A tyrosine stands on a loop beside a surface made mostly of strands, where oily side chains mingle with glutamines and acids. This is our site, on a DUF1934 domain-containing protein from Brevibacillus, and our binder is a nanobody. The structures are modelled and nothing is measured, so take every effect on binding as a prediction.

Here is the target: MQEVQLSLSIIQKAEGQTDKTDLQMSGKASLRNSSWFLHYKEEIEGAGEVSNIVRINPDSTQLLRQGSLQMKQIFEKGKGTDSLYSSPYGNMQMHTHTRTYKVTYQSEKPIHVFIAYQLWLSGQYVGEFEWDMKIAWD

And here is the starting nanobody: QVQLVESGGGLVQAGGSLRLSCAASGSLSSISGMGWYRQAPGKQRDFLAVIYRSGSTDYADSVKGRFTISRDNAKNTAYLQMNSLKVEDTAVYYCAALDIRTPFPQYWGQGTQVTVSS

A model of the two together, with the target as the first chain:
Amino acid sequence: MQEVQLSLSIIQKAEGQTDKTDLQMSGKASLRNSSWFLHYKEEIEGAGEVSNIVRINPDSTQLLRQGSLQMKQIFEKGKGTDSLYSSPYGNMQMHTHTRTYKVTYQSEKPIHVFIAYQLWLSGQYVGEFEWDMKIAWD
Amino acid sequence: QVQLVESGGGLVQAGGSLRLSCAASGSLSSISGMGWYRQAPGKQRDFLAVIYRSGSTDYADSVKGRFTISRDNAKNTAYLQMNSLKVEDTAVYYCAALDIRTPFPQYWGQGTQVTVSS
Repeated sequence: MQEVQLSLSIIQKAEGQTDKTDLQMSGKASLRNSSWFLHYKEEIEGAGEVSNIVRINPDSTQLLRQGSLQMKQIFEKGKGTDSLYSSPYGNMQMHTHTRTYKVTYQSEKPIHVFIAYQLWLSGQYVGEFEWDMKIAWD
Repeated sequence: QVQLVESGGGLVQAGGSLRLSCAASGSLSSISGMGWYRQAPGKQRDFLAVIYRSGSTDYADSVKGRFTISRDNAKNTAYLQMNSLKVEDTAVYYCAALDIRTPFPQYWGQGTQVTVSS
């Protein structure tokens, strides 16, 4: 596995408001079966450590979060996807509609993953999100 | 870095009403929604209601039609209006805030006691 530096920006847009969260972390990357995998950990106040696995393909990305919760979110370019969110407090159905999906490669390695999507939880519209990951290879 | 403070709990007769408040402070740009949960002694913490930044709401079946969640964005405060209260609604009520990265509670208040007498 190769060391990487990750910059993640998450933008939420709802009701004419835009909110941005910026995160920086160290991670590890590997190539398996033609997919790039990113592994990184977050410490979330009140929830403890959460492990993230991101599987990157040209037209799709899967995000797996594990810890005090288990979540798999699937982003397929131009499509809606369904998945399950599991927590100690119950499960919720997730529906993700991916409006924009772009992966930029340099020397066959991903350096930028940009995803714009809409999210529904248990049939309730949450908002529009941008998930913007920049990958610095060492 | 998000703090939540509940208020409005207390003792109420069955059939009565209470309004709970949850004031949020700190790093609020990461909050995608606010919700209410409750925990009776010896039981798990149960979902009651949530209001998302979009304005969409959701409710547990056990409280639909009796409880209403709302918010005041200027005050960064969520409210739970509880009507037609029953003895089985007796619990500690917790405010929760959902992080933008995940659609589940990341931050919790310390709770406020609601006791419904017969």

Numbering runs sequentially along each chain, with no antibody scheme. At the start, the nanobody's CDR2 lies against target residues Q124 to V126 and reaches E15 and D19, while CDR3 spreads over the target's I10, F129, E42 and Y85. Each trial edits the best design so far, which we call the template.

Trial 1, I100A in CDR3, is predicted to be tolerated, and the template stays. Isoleucine rests against the target's I10, Q12 and F129, whereas alanine reaches only Q12. Binder S29 gains a backbone hydrogen bond to that same glutamine, which may offset the lost packing.

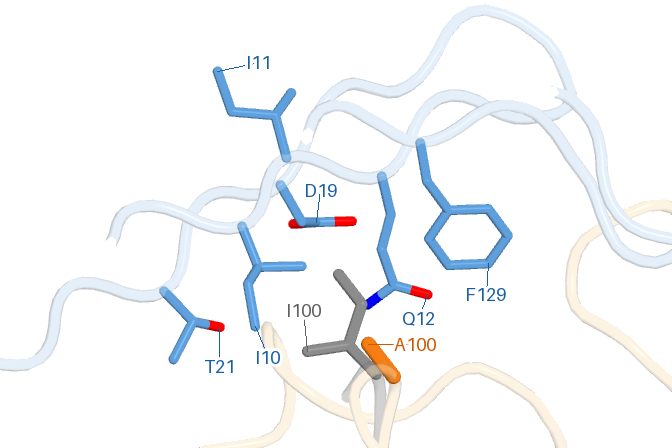
I100A near target I10, Q12 and F129, with the old side chain gray, the new one orange and target residues blue. Each close-up shows one of several predicted models, with close polar atoms joined by dashes; only those that persist from model to model count as bonds in the text.

Trial 2 pairs I100L with R101S, and the model finds binding far less likely. It cannot place this variant reliably. In the template, R101 lies against target I10 and forms a salt bridge with target E42. Since position 100 accepts even alanine, losing the arginine is the likelier cause.

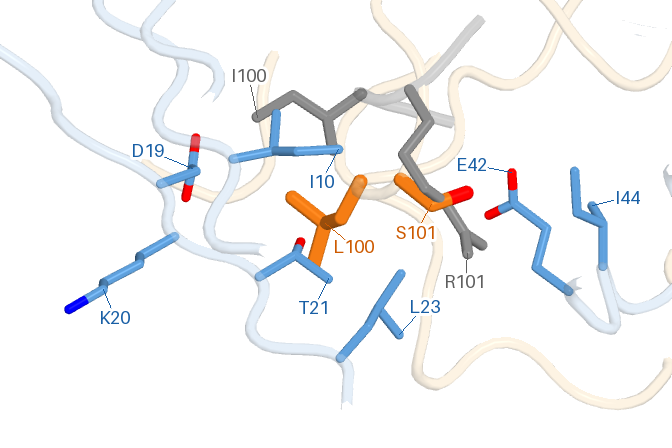
I100L and R101S, with target I10, T21, L23 and E42.

Trial 3, G55R in CDR2, is predicted to be advantageous. Glycine offers target E15 only a backbone hydrogen bond. Arginine lies along that glutamate and takes over a salt bridge previously made by framework R71, plausibly a better way to meet the charge. The backbones of binder S29 and I31 also bond to target Q12. R55 enters the template.

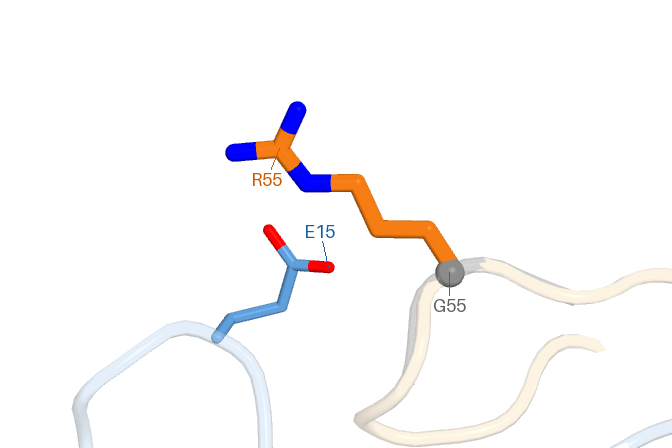
G55R beside target E15.

With S30G and F104L, trial 4 is less likely to bind, by the model. Position 30, in CDR1, hardly meets the target either way. In CDR3, F104 covers target Y85 to S87 and G90 to M92, and leucine keeps only Y85. That smaller footprint may be the cost, though glycine could also loosen CDR1, whose backbone bonds to target Q12 disappear.

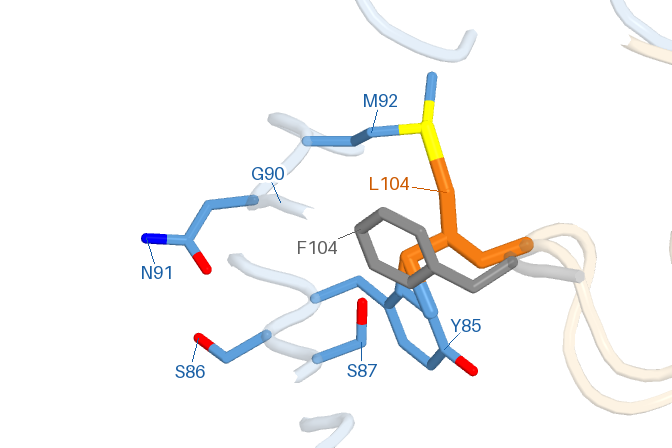
F104L, with target Y85, S87 and M92.

Trial 5 combines Y52V and T102Q and is predicted to be severely damaging. No dependable complex emerges, so we have only the old contacts. Y52 in CDR2 covers target L121, Q124 and V126, and T102 in CDR3 touches target L69. Valine may be too short, or glutamine too long, and we cannot separate the two.

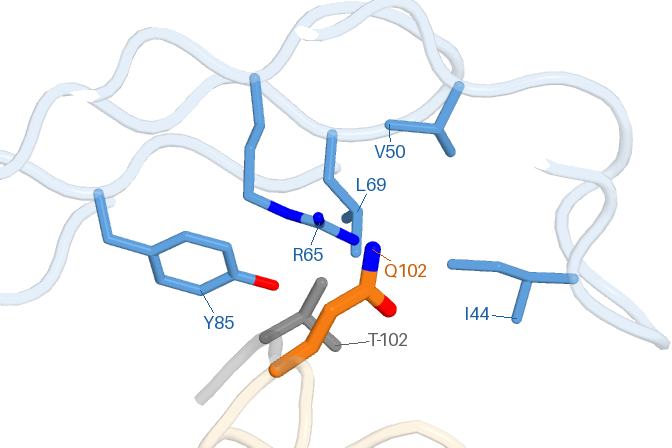
T102Q, with target R65, L69 and Y85.

In trial 6, R55H and Q106Y make binding less likely in the model. Histidine hydrogen-bonds to target E15 but, being mostly neutral, gives up the salt bridge. In CDR3, tyrosine extends the glutamine's contact with target I44 to A47 and V50. The extra packing apparently cannot repay the lost charge pair and lost CDR1 bonds to target Q12.

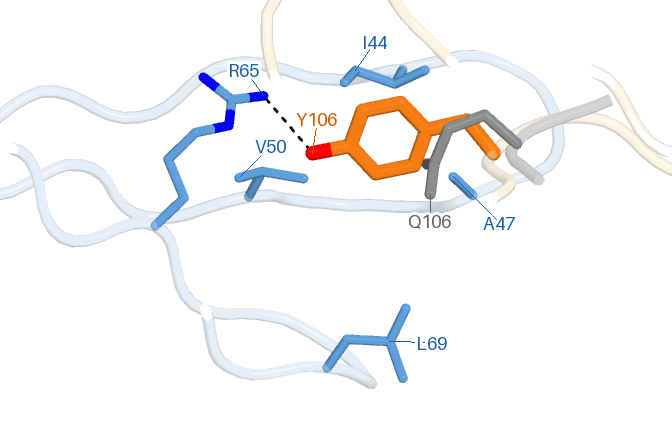
Q106Y, with target I44, A47 and V50.

Trial 7 brings R53V and Y107E, a pair predicted to be tolerated, without replacing the template. Valine loses the arginine's salt bridge to target D19 but sits against target Q12 and A14. In CDR3, glutamate still touches target E45, as the tyrosine does, now with a like charge. So that salt bridge looks dispensable, at least here.

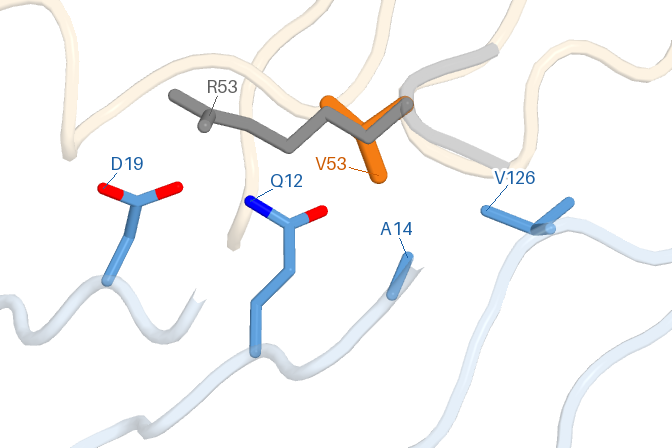
R53V, with target Q12, A14 and D19.

Trial 8, I100F with Y107D, is more likely to bind, by the model. Phenylalanine keeps the contacts with target I10 and F129, a nonpolar patch that should suit an aromatic ring. Aspartate sits near target E45, so charge offers no explanation. Elsewhere, binder S29 bonds to target T21, and binder Q106 to the backbone of target A47. Neither edit earns sole credit, and both join the template.

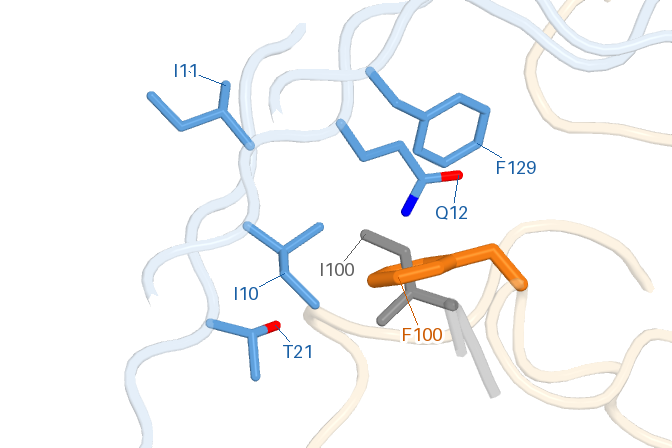
I100F, with target I10, Q12 and F129.

Trial 9 makes one CDR2 edit, S56T, and the prediction is that it is damaging. Both side chains hydrogen-bond to the backbone of target Y125, but threonine loses the contact with target Q124. Its added methyl group may fit poorly so close to the strand.

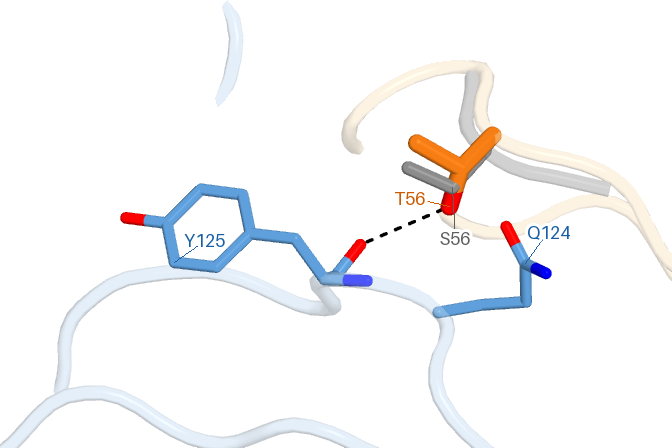
S56T beside target Q124 and Y125.

Y52W and R53A, in trial 10, leave the nanobody far less likely to bind, by the model, which settles on no trustworthy arrangement. Tryptophan may be too bulky for the tyrosine's place on target L121 and V126. Alanine, meanwhile, removes the side chain that reaches target Q12 and D19.

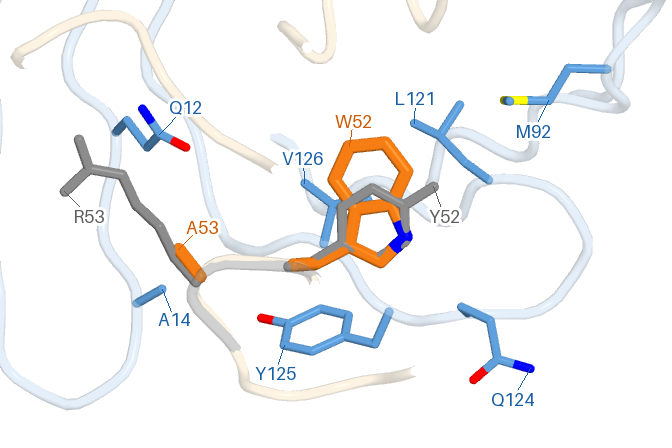
Y52W and R53A laid onto the template's pose, with target Q12, L121, Q124 and V126.

Trial 11 takes R53A with F100Y and is predicted to be strongly damaging. Alanine merely grazes the target, giving up target Q12 and D19, while tyrosine keeps the ring's contacts with target I10 and F129. Recall that valine at 53 is tolerated without the salt bridge. The trouble may therefore be lost packing at 53, a hydroxyl in an oily setting at 100, or both.

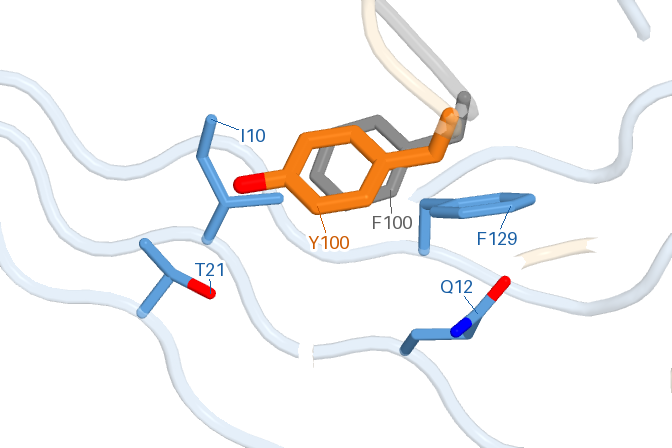
F100Y, with target I10, T21 and F129.

Trial 12 edits CDR1 with S30N and S32Q, and modelled binding becomes far less likely. Both serines make only glancing contact. The asparagine adds a hydrogen bond to target T21, and the glutamine meets target V126. Yet backbone bonds vanish between binder Q1 and V2 and target E45, and between binder S29 and target Q12. Perhaps the larger side chains shift how the nanobody sits.

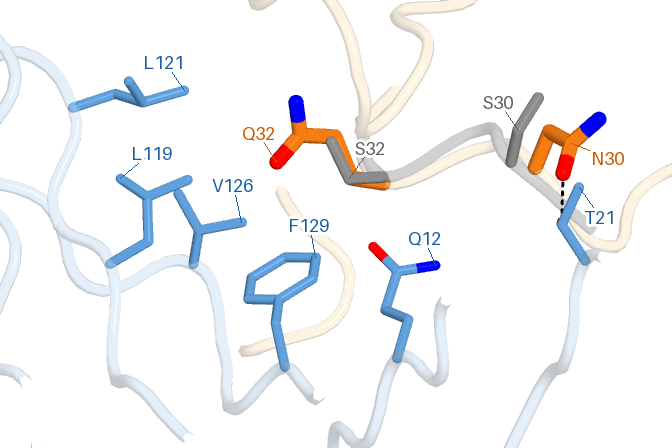
S30N and S32Q, with target Q12, T21 and V126.

For trial 13, S56Y and D58Q in CDR2 are predicted to be very damaging. The variant has no reliable placement. Both original residues touch target Q124, and S56 bonds to the backbone of target Y125. Given the threonine result, crowding at 56 is a reasonable suspicion, though D58Q may contribute.

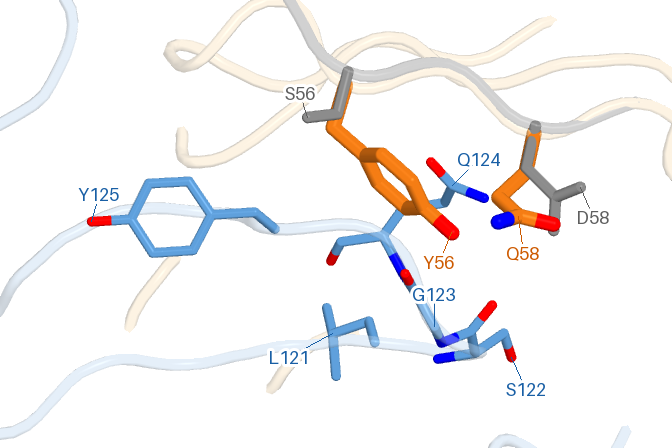
S56Y and D58Q laid onto the template's pose, with target L121 to Y125.

Trial 14 puts D99N and P103N into CDR3, and the model favors them as advantageous. Position 99 only brushes the target, but removing its charge near target E45 may ease repulsion. At 103, proline touches target Y85, M92, M94 and L121, and asparagine keeps just L121. Binder F100 gains target T21, but the contacts do not clearly explain the result. Both edits go forward.

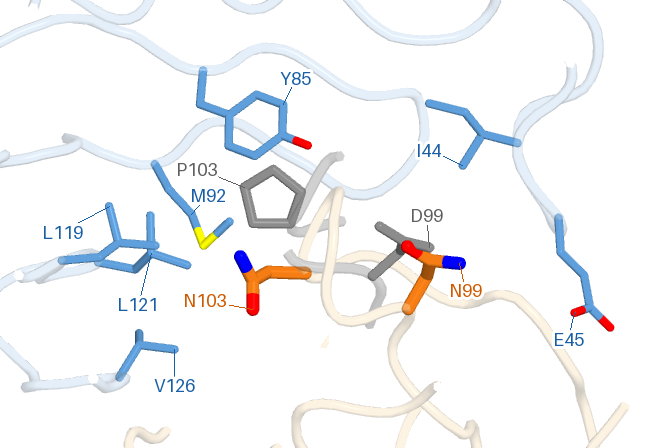
D99N and P103N, with target I44, E45, Y85 and L121.

Trial 15, S54Y in CDR2, is less likely to bind, by the model. Tyrosine reaches target A14 and G127 and bonds to the backbone of target K13, abandoning the serine's bond to the backbone of target Y125. Next door, binder R55 loses its salt bridge to target E15. The ring seems to gain its contacts at the loop's expense.

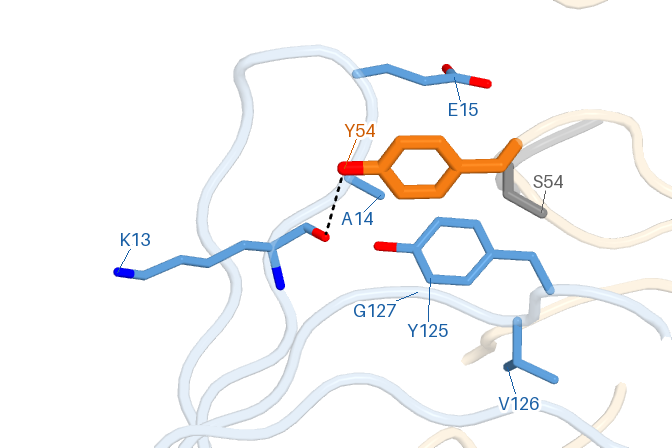
S54Y, with target K13, A14, E15 and Y125.

Trial 16 restores two starting residues through R55G and D107Y, and is predicted to be heavily damaging. Glycine forfeits the salt bridge to target E15. Tyrosine lies against target E45 and removes a like-charge pairing, which evidently does not compensate. This agrees with trial 3 on the value of R55, although position 107 may matter too.

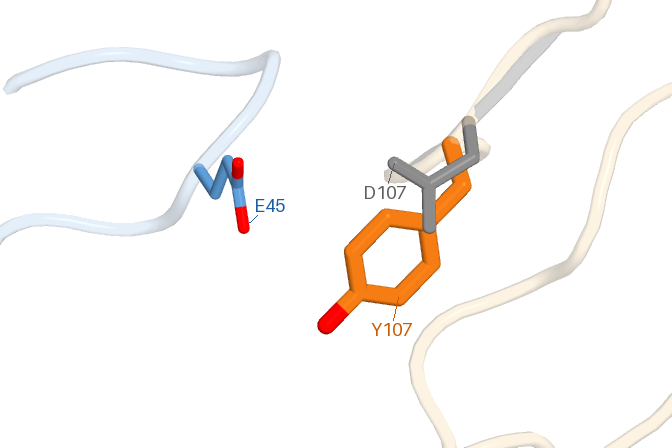
D107Y beside target E45.

In trial 17, S32N and N103F make binding more likely, by the model. At 32, a faint contact with target Q12 becomes a hydrogen bond. At 103, where asparagine touches only target L121, phenylalanine nestles among target L119, L121, V126 and F129, and its backbone bonds to target Y85. Binder F100 lets go of target F129. Covering that hydrophobic cluster is a plausible gain, but the edits come together, and both are kept.

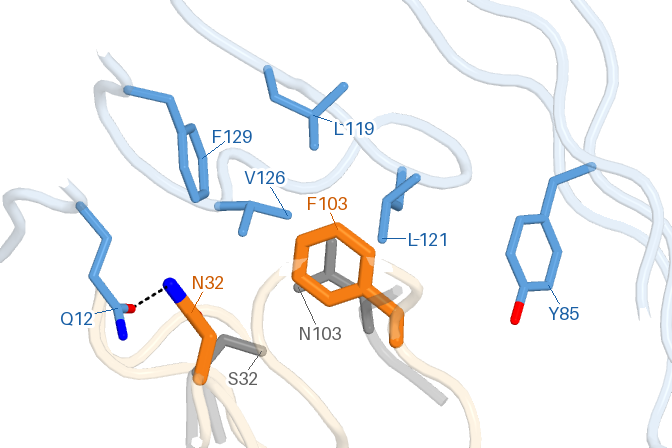
S32N and N103F, with target Q12, Y85, L119, L121, V126 and F129.

That gives us the best design of the run, far more likely to bind than the starting nanobody, by the model, and with a confidently predicted interface. It carries S32N, G55R, D99N, I100F, P103F and Y107D.

Here is its sequence: QVQLVESGGGLVQAGGSLRLSCAASGSLSSINGMGWYRQAPGKQRDFLAVIYRSRSTDYADSVKGRFTISRDNAKNTAYLQMNSLKVEDTAVYYCAALNFRTFFPQDWGQGTQVTVSS

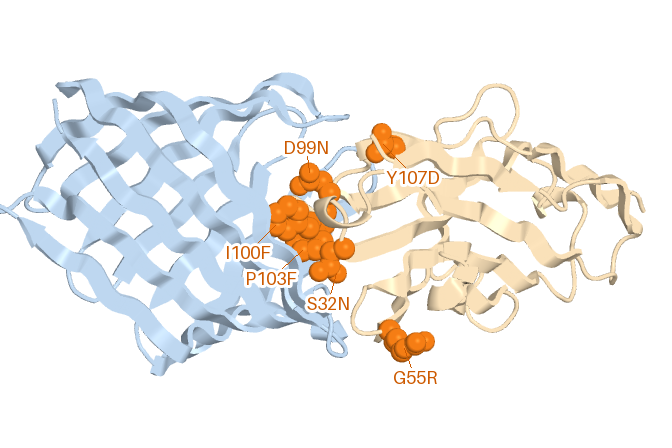
The whole final complex, with the target pale blue, the binder pale orange and side chains that differ from the start as orange spheres.

So what does this target want? In CDR2, the predictions favor arginine at 55 facing target E15, the one gain traced to a single edit. They favor small serines at 54 and 56, bonding to the backbone of target Y125, and keeping tyrosine at 52 over target L121 and V126. Position 53 seems to need enough side chain to pack against target Q12, which CDR1 also holds through its backbone and an asparagine at 32.

In CDR3, on evidence from paired edits, the predictions favor phenylalanines: at 100 against target I10, at 103 in the cluster around target L121, and at 104 against target L69 and S87 to Y89. They also favor keeping arginine at 101 for target E42, with a neutral asparagine at 99 and aspartate accepted at 107.

The predictions warn against enlarging binder positions 54 and 56, replacing Y52, trimming 53 to alanine, and removing the positive charge at 55 or 101. Above all, they disfavor new contacts that cost the binder its existing hydrogen bonds to the target's strands.